The target is a DUF4878 domain-containing protein from an unclassified member of the Acidobacteriota, or possibly one domain of it. Its site spans a sheet of strands and nearby helices, with a mixture of hydrophobic, polar and charged side chains.

Target sequence: MGSFARLNGMRSPAAASLLLLLSLTACGPSAERRATEEPRIEAAVRAYLVAMAEAYRTEDASRLAGVATQREVSGLERRLQDLGAEGRRLEVALDDLVIEEINQYNATNATVRTIERWDLQVVDRGSGTVLSESLGQRNRAAYHLVRERGTWLVLFRQLLQTVE

The starting design is a helical minibinder of 74 residues: MDLLAFLNSDEKEARSFMILVIKTHAIYKNGLADLDDDVLFEYKGKPYTLADLKKASNETLFDIYVEAIKEAQQ

Co-folded model of the target and the binder:
Amino acid sequence: MGSFARLNGMRSPAAASLLLLLSLTACGPSAERRATEEPRIEAAVRAYLVAMAEAYRTEDASRLAGVATQREVSGLERRLQDLGAEGRRLEVALDDLVIEEINQYNATNATVRTIERWDLQVVDRGSGTVLSESLGQRNRAAYHLVRERGTWLVLFRQLLQTVE
Amino acid sequence: MDLLAFLNSDEKEARSFMILVIKTHAIYKNGLADLDDDVLFEYKGKPYTLADLKKASNETLFDIYVEAIKEAQQ
């Protein structure tokens, strides 16, 4: 099922894909294979965060290519366009990353929980003035990753809560 | 708005994805046809309908989502 057709009243190709993935995963990967994949899943989260920070710095969502799904690349493109429409950009620095939990559910799906610390600045593009900032802010985040052609890609990242 | 929210994927899309997974799991597990008023998942002794999931915090929703996925694999 490489192409998602419109279903009766549904417009979510992700829903059809997820149903197939869940139904195909009645037997999850062995503990040995999960141990092999967990460092790769962790590395994928780290690579995503590095690329996301670079994408904001360069105002170029294509920096996420290879570390995120096309859905996530398009989402970042929209966020950059929204900032640009207001004459703004985001300076982003990841100060710390702790992987709290990795759950691989099958060969192609995983979730990750993190604790992160960030420096963030909203900057006026024209003047370079810092308009607002959040320095050293800690948070918990959730990730869903999918594996496509041997590569773990971030499907989404979501803030769960601020910590301090 | 918290500046950390800039780092999120589209929140509505992410939440909708998780809710759809939970709903699909409930339909598959229980054979239910339309679940607007039905309990989709019981978590920490509390029942969650579709409306409850839509109101849940990101953390609670993600917790339920992870548990639903774990159940689907058993």

Every structure and binding effect described here is computed, and none has been measured. Each trial makes two replacements in the reference, meaning the best design so far. Residues belong to the binder unless marked as the target's.

## Trial 1

Problem: Might a variant with Glu11 to Met and Leu20 to Asn be expected to bind more poorly?

Solution: Yes, poorer binding is expected. In helix 2, Met11 leans on target Gln158, which glutamate only grazed, while position 20 makes no steady contact either way. Elsewhere, Asn8 loses its hydrogen bond to target Arg157 and Phe17 leaves target Phe156, which may outweigh the gain.

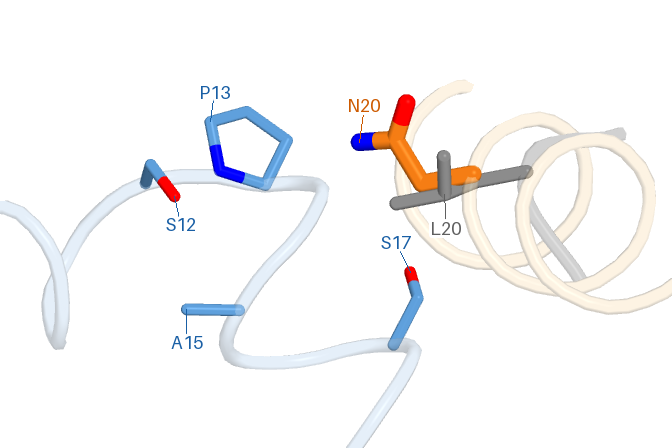
Leu20 to Asn near target Pro13 and Ser17, with the old side chain gray, the new one orange and the target's residues blue. These views use one predicted model apiece and draw its polar contacts as dashes; the discussion ignores those that don't recur across predictions.

## Trial 2

Problem: Do Ile69 to Val and Lys70 to Glu leave binding intact?

Solution: Yes, predicted binding is essentially untouched. In helix 4, the smaller Val69 still reaches target Tyr105. Glu70 leaves that ring and hydrogen-bonds to target Asn103, but approaches the like charge of target Glu101, so gain and cost may cancel.

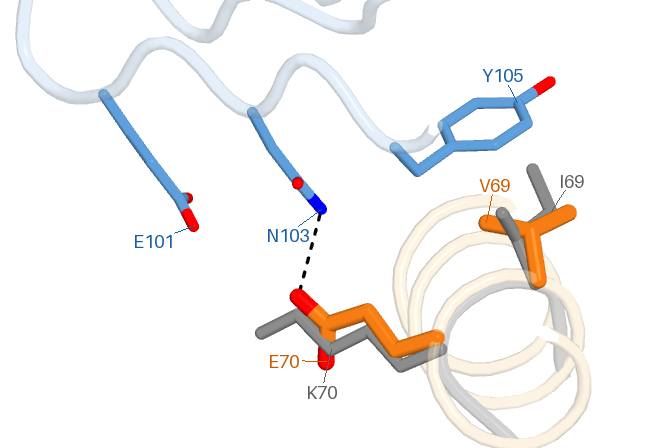
Ile69 to Val and Lys70 to Glu beside target Glu101, Asn103 and Tyr105.

## Trial 3

Problem: Do Phe6 to Leu and Lys29 to Ile reduce affinity?

Solution: No, computed affinity seems steady. In helix 1, Phe6 lies against target Leu83 and Leu90; leucine keeps only Leu90, along with a backbone hydrogen bond to target Tyr56. Ile29 merely brushes the target. The ring at position 6 appears dispensable.

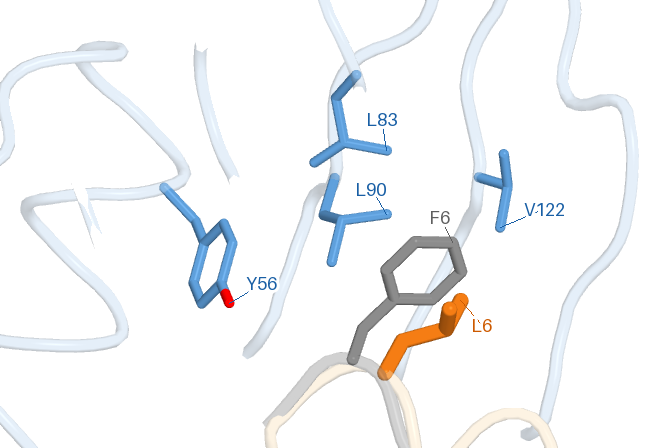
Phe6 to Leu among target Tyr56, Leu83 and Leu90.

## Trial 4

Problem: What consequence do Phe6 to Gln and Phe62 to Trp have for binding?

Solution: Little, by prediction. Gln6, though polar, keeps the same partners as leucine did. In helix 4, the larger Trp62 retains target Thr111, Ala142 and Leu160 and exchanges target Arg113 for Phe156. A loss at one position could be masking a gain at the other.

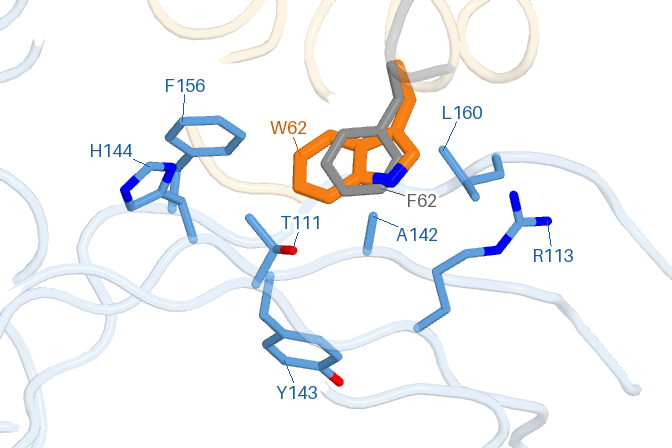
Phe62 to Trp among target Thr111, Arg113, Ala142, Phe156 and Leu160.

## Trial 5

Problem: How does a variant with Phe6 to Tyr and Phe62 to Ile stack up against the reference?

Solution: Far behind it in predicted binding. Tyr6 preserves phenylalanine's hydrophobic contacts, but Ile62 only skims the sheet that the ring covered, and nearby Asn58 loses target Gln158 and Leu160. The short, branched isoleucine is the likelier cause.

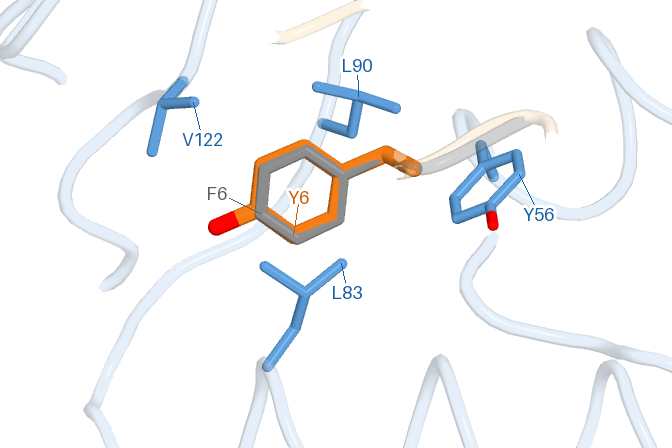
Phe6 to Tyr among target Tyr56, Leu83 and Leu90.

## Trial 6

Problem: Might a variant with Glu59 to Leu and Phe62 to Trp be expected to bind more poorly?

Solution: No, it is predicted to bind better. Leu59 rests on target Leu160 and Gln161, which glutamate hardly reached, and Trp62 again extends to target Phe156. Together they plausibly bury more hydrophobic surface, though Asp63 loses its salt bridge to target Arg113. Both replacements enter the reference.

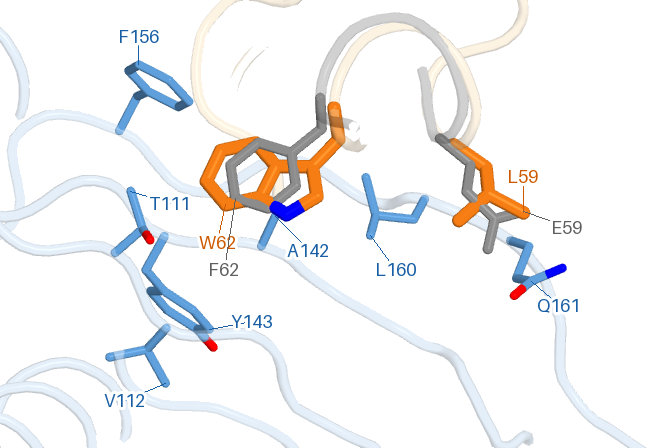
Glu59 to Leu and Phe62 to Trp near target Phe156, Leu160 and Gln161.

## Trial 7

Problem: Do Glu11 to Tyr and Leu59 to Phe leave binding intact?

Solution: No, they greatly impair modelled binding. Tyr11 grazes target Gln158 as glutamate did, and Phe59 keeps leucine's partners. Lys70 loses a salt bridge to target Glu101, but the contacts hardly explain so large a drop.

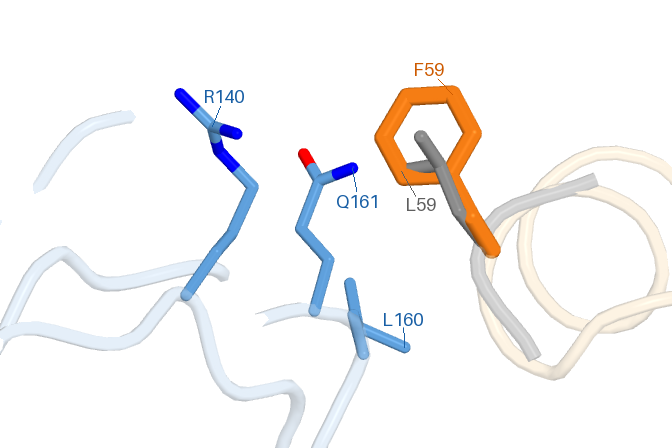
Leu59 to Phe beside target Leu160 and Gln161.

## Trial 8

Problem: Do Asn8 to Ala and Thr24 to Glu reduce affinity?

Solution: No, predicted affinity holds. In the loop after helix 1, Ala8 gives up asparagine's hydrogen bonds to target Arg157 and Leu159 but keeps its backbone bond to target Arg79. Position 24 moves from target Leu21 to Leu18. The lost bonds may be worth little, since water can also satisfy such groups.

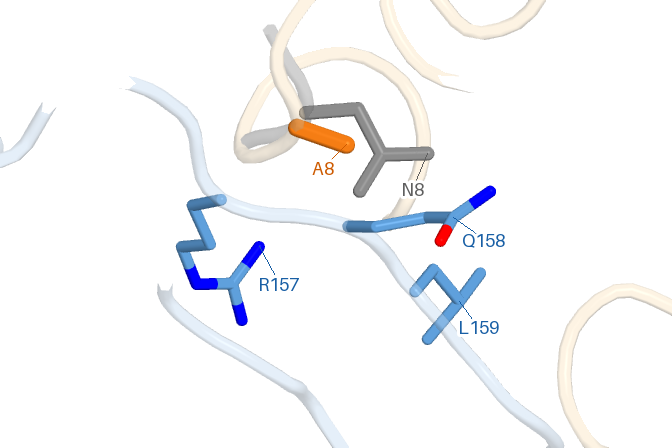
Asn8 to Ala beside target Arg157, Gln158 and Leu159.

## Trial 9

Problem: What consequence do Asn8 to Leu and Glu11 to Phe have for binding?

Solution: Computed binding is about unchanged, although the binder shifts. Leu8 leaves asparagine's polar setting for the hydrophobic pocket of target Met52, Trp118 and Leu120, which holds Leu7 in the reference. The backbone of Phe11 hydrogen-bonds to target Gln158. One leucine apparently stands in for another.

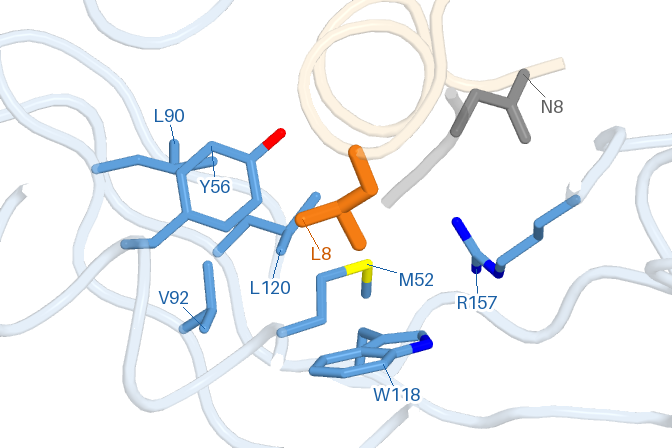
Asn8 to Leu near target Met52, Trp118 and Leu120, with the old binder laid onto the new pose.

## Trial 10

Problem: How does a variant with Val66 to Tyr and Ala72 to Val compare with the reference?

Solution: It falls behind in predicted binding. Both helix 4 positions had only glancing contacts; now Tyr66 hydrogen-bonds to target Glu101 and Val72 meets target Thr25. However, Lys70 loses its salt bridge to that glutamate and Asn58 leaves target Leu160. The added bulk may unsettle the helix.

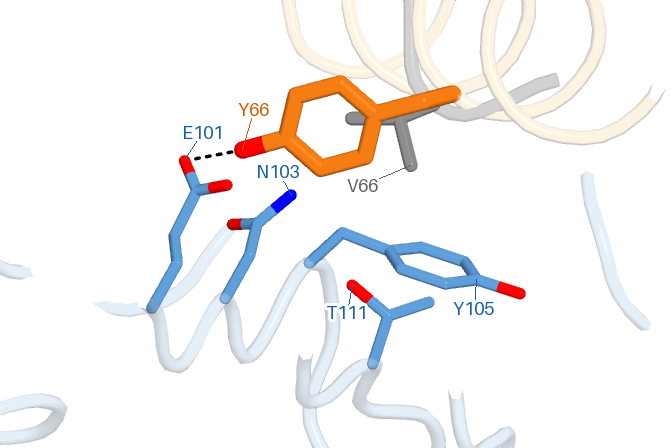
Val66 to Tyr beside target Glu101, Asn103 and Tyr105.

## Trial 11

Problem: Might a variant with Leu7 to Ile and Phe17 to Tyr be expected to bind more poorly?

Solution: Yes, weaker binding is expected. Ile7 stays in leucine's pocket, and Tyr17 stays against target Leu20, Leu155 and Phe156, so the contacts give no clear reason. Isoleucine's branching may fit less well, or tyrosine's hydroxyl may be costly to bury.

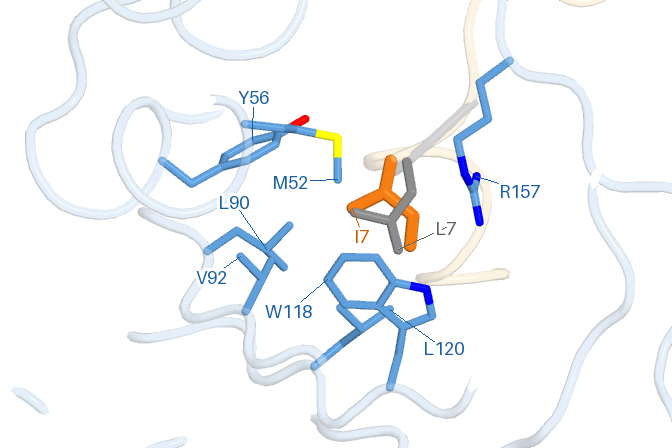
Leu7 to Ile among target Met52, Trp118, Leu120 and Arg157.

## Trial 12

Problem: Do Glu11 to Lys and Glu13 to Asp leave binding intact?

Solution: Yes, modelled binding is much the same. Lys11 loses only a faint contact with target Gln158. Asp13 keeps the salt bridge to target Arg71 and adds one to target Arg78, suggesting that either acid suits this positive patch.

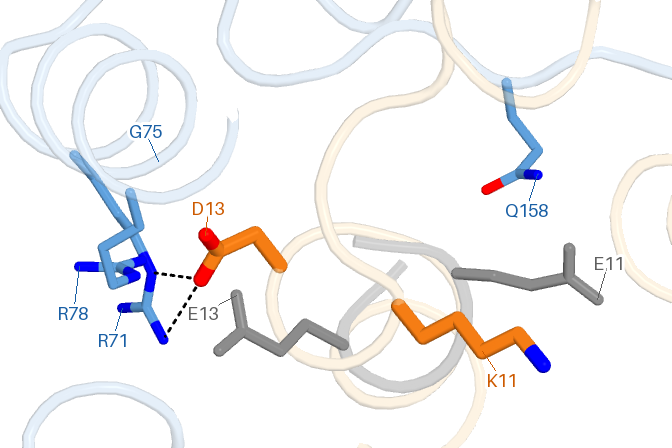
Glu11 to Lys and Glu13 to Asp with target Arg71, Arg78 and Gln158.

## Trial 13

Problem: Do Phe6 to Gly and Ile69 to Val reduce affinity?

Solution: Yes, computed affinity decreases. Gly6 has no side chain to cover target Leu83 or Leu90, and glycine tends to loosen helices. Val69 keeps target Tyr105 but loses target Leu24. Since valine was tolerated in trial 2, glycine is the likelier cause.

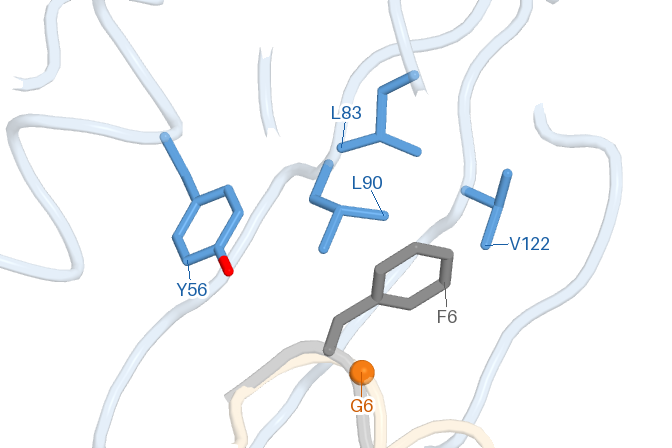
Phe6 to Gly among target Tyr56, Leu83 and Leu90.

## Trial 14

Problem: What consequence do Asn8 to Ser and Ile69 to Leu have for binding?

Solution: Predicted binding becomes stronger. The compact Ser8 keeps asparagine's hydrogen bonds to target Arg79, Arg157 and Leu159. Leu69 holds target Tyr105, though not target Leu24. No new contact explains the gain; serine may fit the loop more easily, or leucine may steady the helix. Both are carried forward.

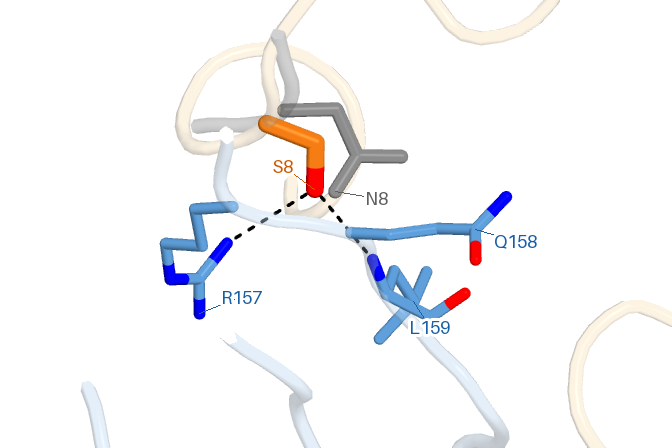
Asn8 to Ser beside target Arg157, Gln158 and Leu159.

## Trial 15

Problem: How does a variant with Ala5 to Glu and Met18 to Gln stack up against the reference?

Solution: Roughly level, by prediction. Glu5 only brushes target Leu159. Gln18 preserves methionine's contact with target Phe156 and adds a hydrogen bond to target Gln158, so this position seems to accept a polar tip.

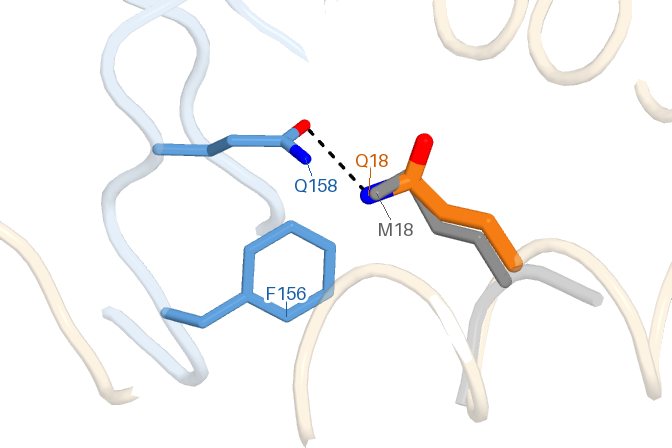
Met18 to Gln beside target Phe156 and Gln158.

## Trial 16

Problem: Might a variant with Leu4 to Gln and Ala5 to Glu be expected to bind more poorly?

Solution: No, similar binding is expected. Gln4 gives up target Trp118 and Gln137, keeps target Leu120 and Leu159, and hydrogen-bonds to target Asn139, perhaps compensating. Position 5 makes no steady contact before or after.

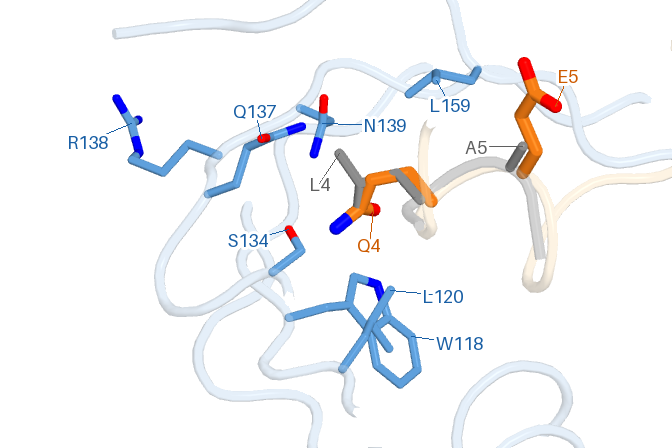
Leu4 to Gln and Ala5 to Glu near target Trp118, Leu120, Asn139 and Leu159.

## Trial 17

Problem: Do Phe6 to Ile and Trp62 to Leu leave binding intact?

Solution: No, predicted binding suffers greatly. Ile6 loses target Leu83 and Leu90, while Leu62 loses target Thr111 and Phe156 and picks up target Arg113. As in trial 5, removing the ring at 62 accompanies a large drop, although position 6 also changes both times.

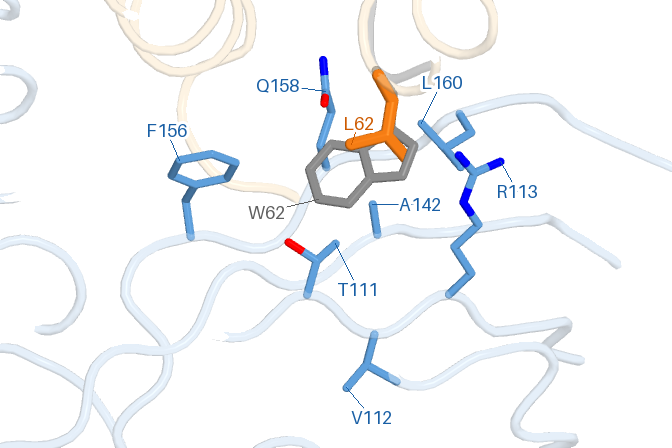
Trp62 to Leu among target Thr111, Arg113, Ala142, Phe156 and Leu160.

## Trial 18

Problem: Do Thr24 to Glu and Tyr28 to Ile reduce affinity?

Solution: No, modelled affinity seems steady. In helix 2, Glu24 loses target Leu18 but keeps target Leu21, which Ile28 now also reaches. This edge of the interface appears tolerant.

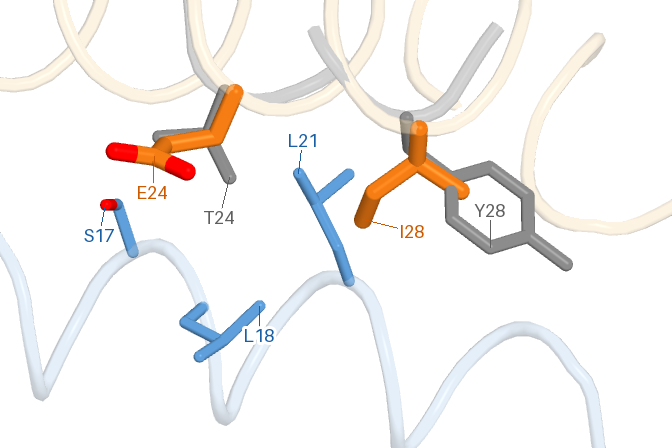
Thr24 to Glu and Tyr28 to Ile beside target Leu18 and Leu21.

## Trial 19

Problem: What consequence do Glu11 to Lys and Lys54 to Arg have for binding?

Solution: Essentially none is predicted. Position 11 still only grazes target Gln158, and position 54, in helix 3, has no steady target partner. Neither charge seems to matter much to the interface.

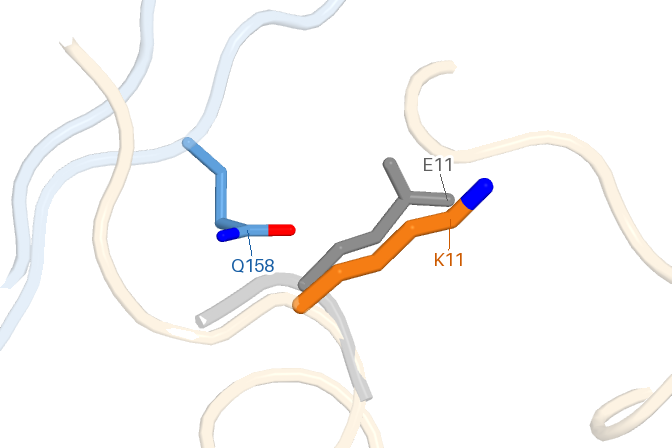
Glu11 to Lys beside target Gln158.

## What the target wants

The best design is that of trial 14, carrying Asn8 to Ser, Glu59 to Leu, Phe62 to Trp and Ile69 to Leu. It is predicted to bind far better than the start, with a confidently modelled interface.

Final sequence: MDLLAFLSSDEKEARSFMILVIKTHAIYKNGLADLDDDVLFEYKGKPYTLADLKKASNLTLWDIYVEALKEAQQ

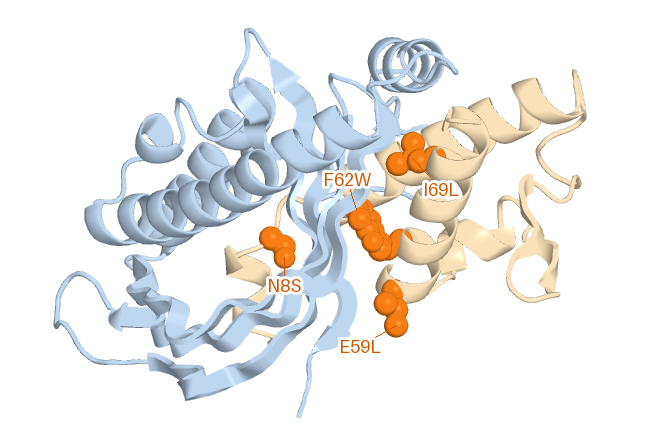
The final complex, with the target pale blue, the binder pale orange and the side chains that differ from the start as orange spheres.

Because replacements come in pairs, advice about single positions is an inference. The predictions favor a large aromatic residue at 62, spanning target Thr111, Ala142, Phe156 and Leu160, with leucine beside it at 59. They favor keeping Leu7 in the pocket of target Met52, Trp118 and Leu120, and Phe17 against target Leu155 and Phe156. Position 6 seems to need a side chain that reaches target Leu90, though not necessarily a ring.

Around these anchors, the predictions favor serine at 8 together with leucine at 69, which lies against target Tyr105. Either acid serves at 13, facing target Arg71 and Arg78, and positions 4, 5, 18 and 24 accept polar side chains.

They argue against isoleucine or leucine at 62, glycine at 6, and added bulk at the paired positions 11 and 59 or 66 and 72. Even the conservative pairing of Ile7 and Tyr17 is disfavored, so preserving contacts does not guarantee preserving predicted binding.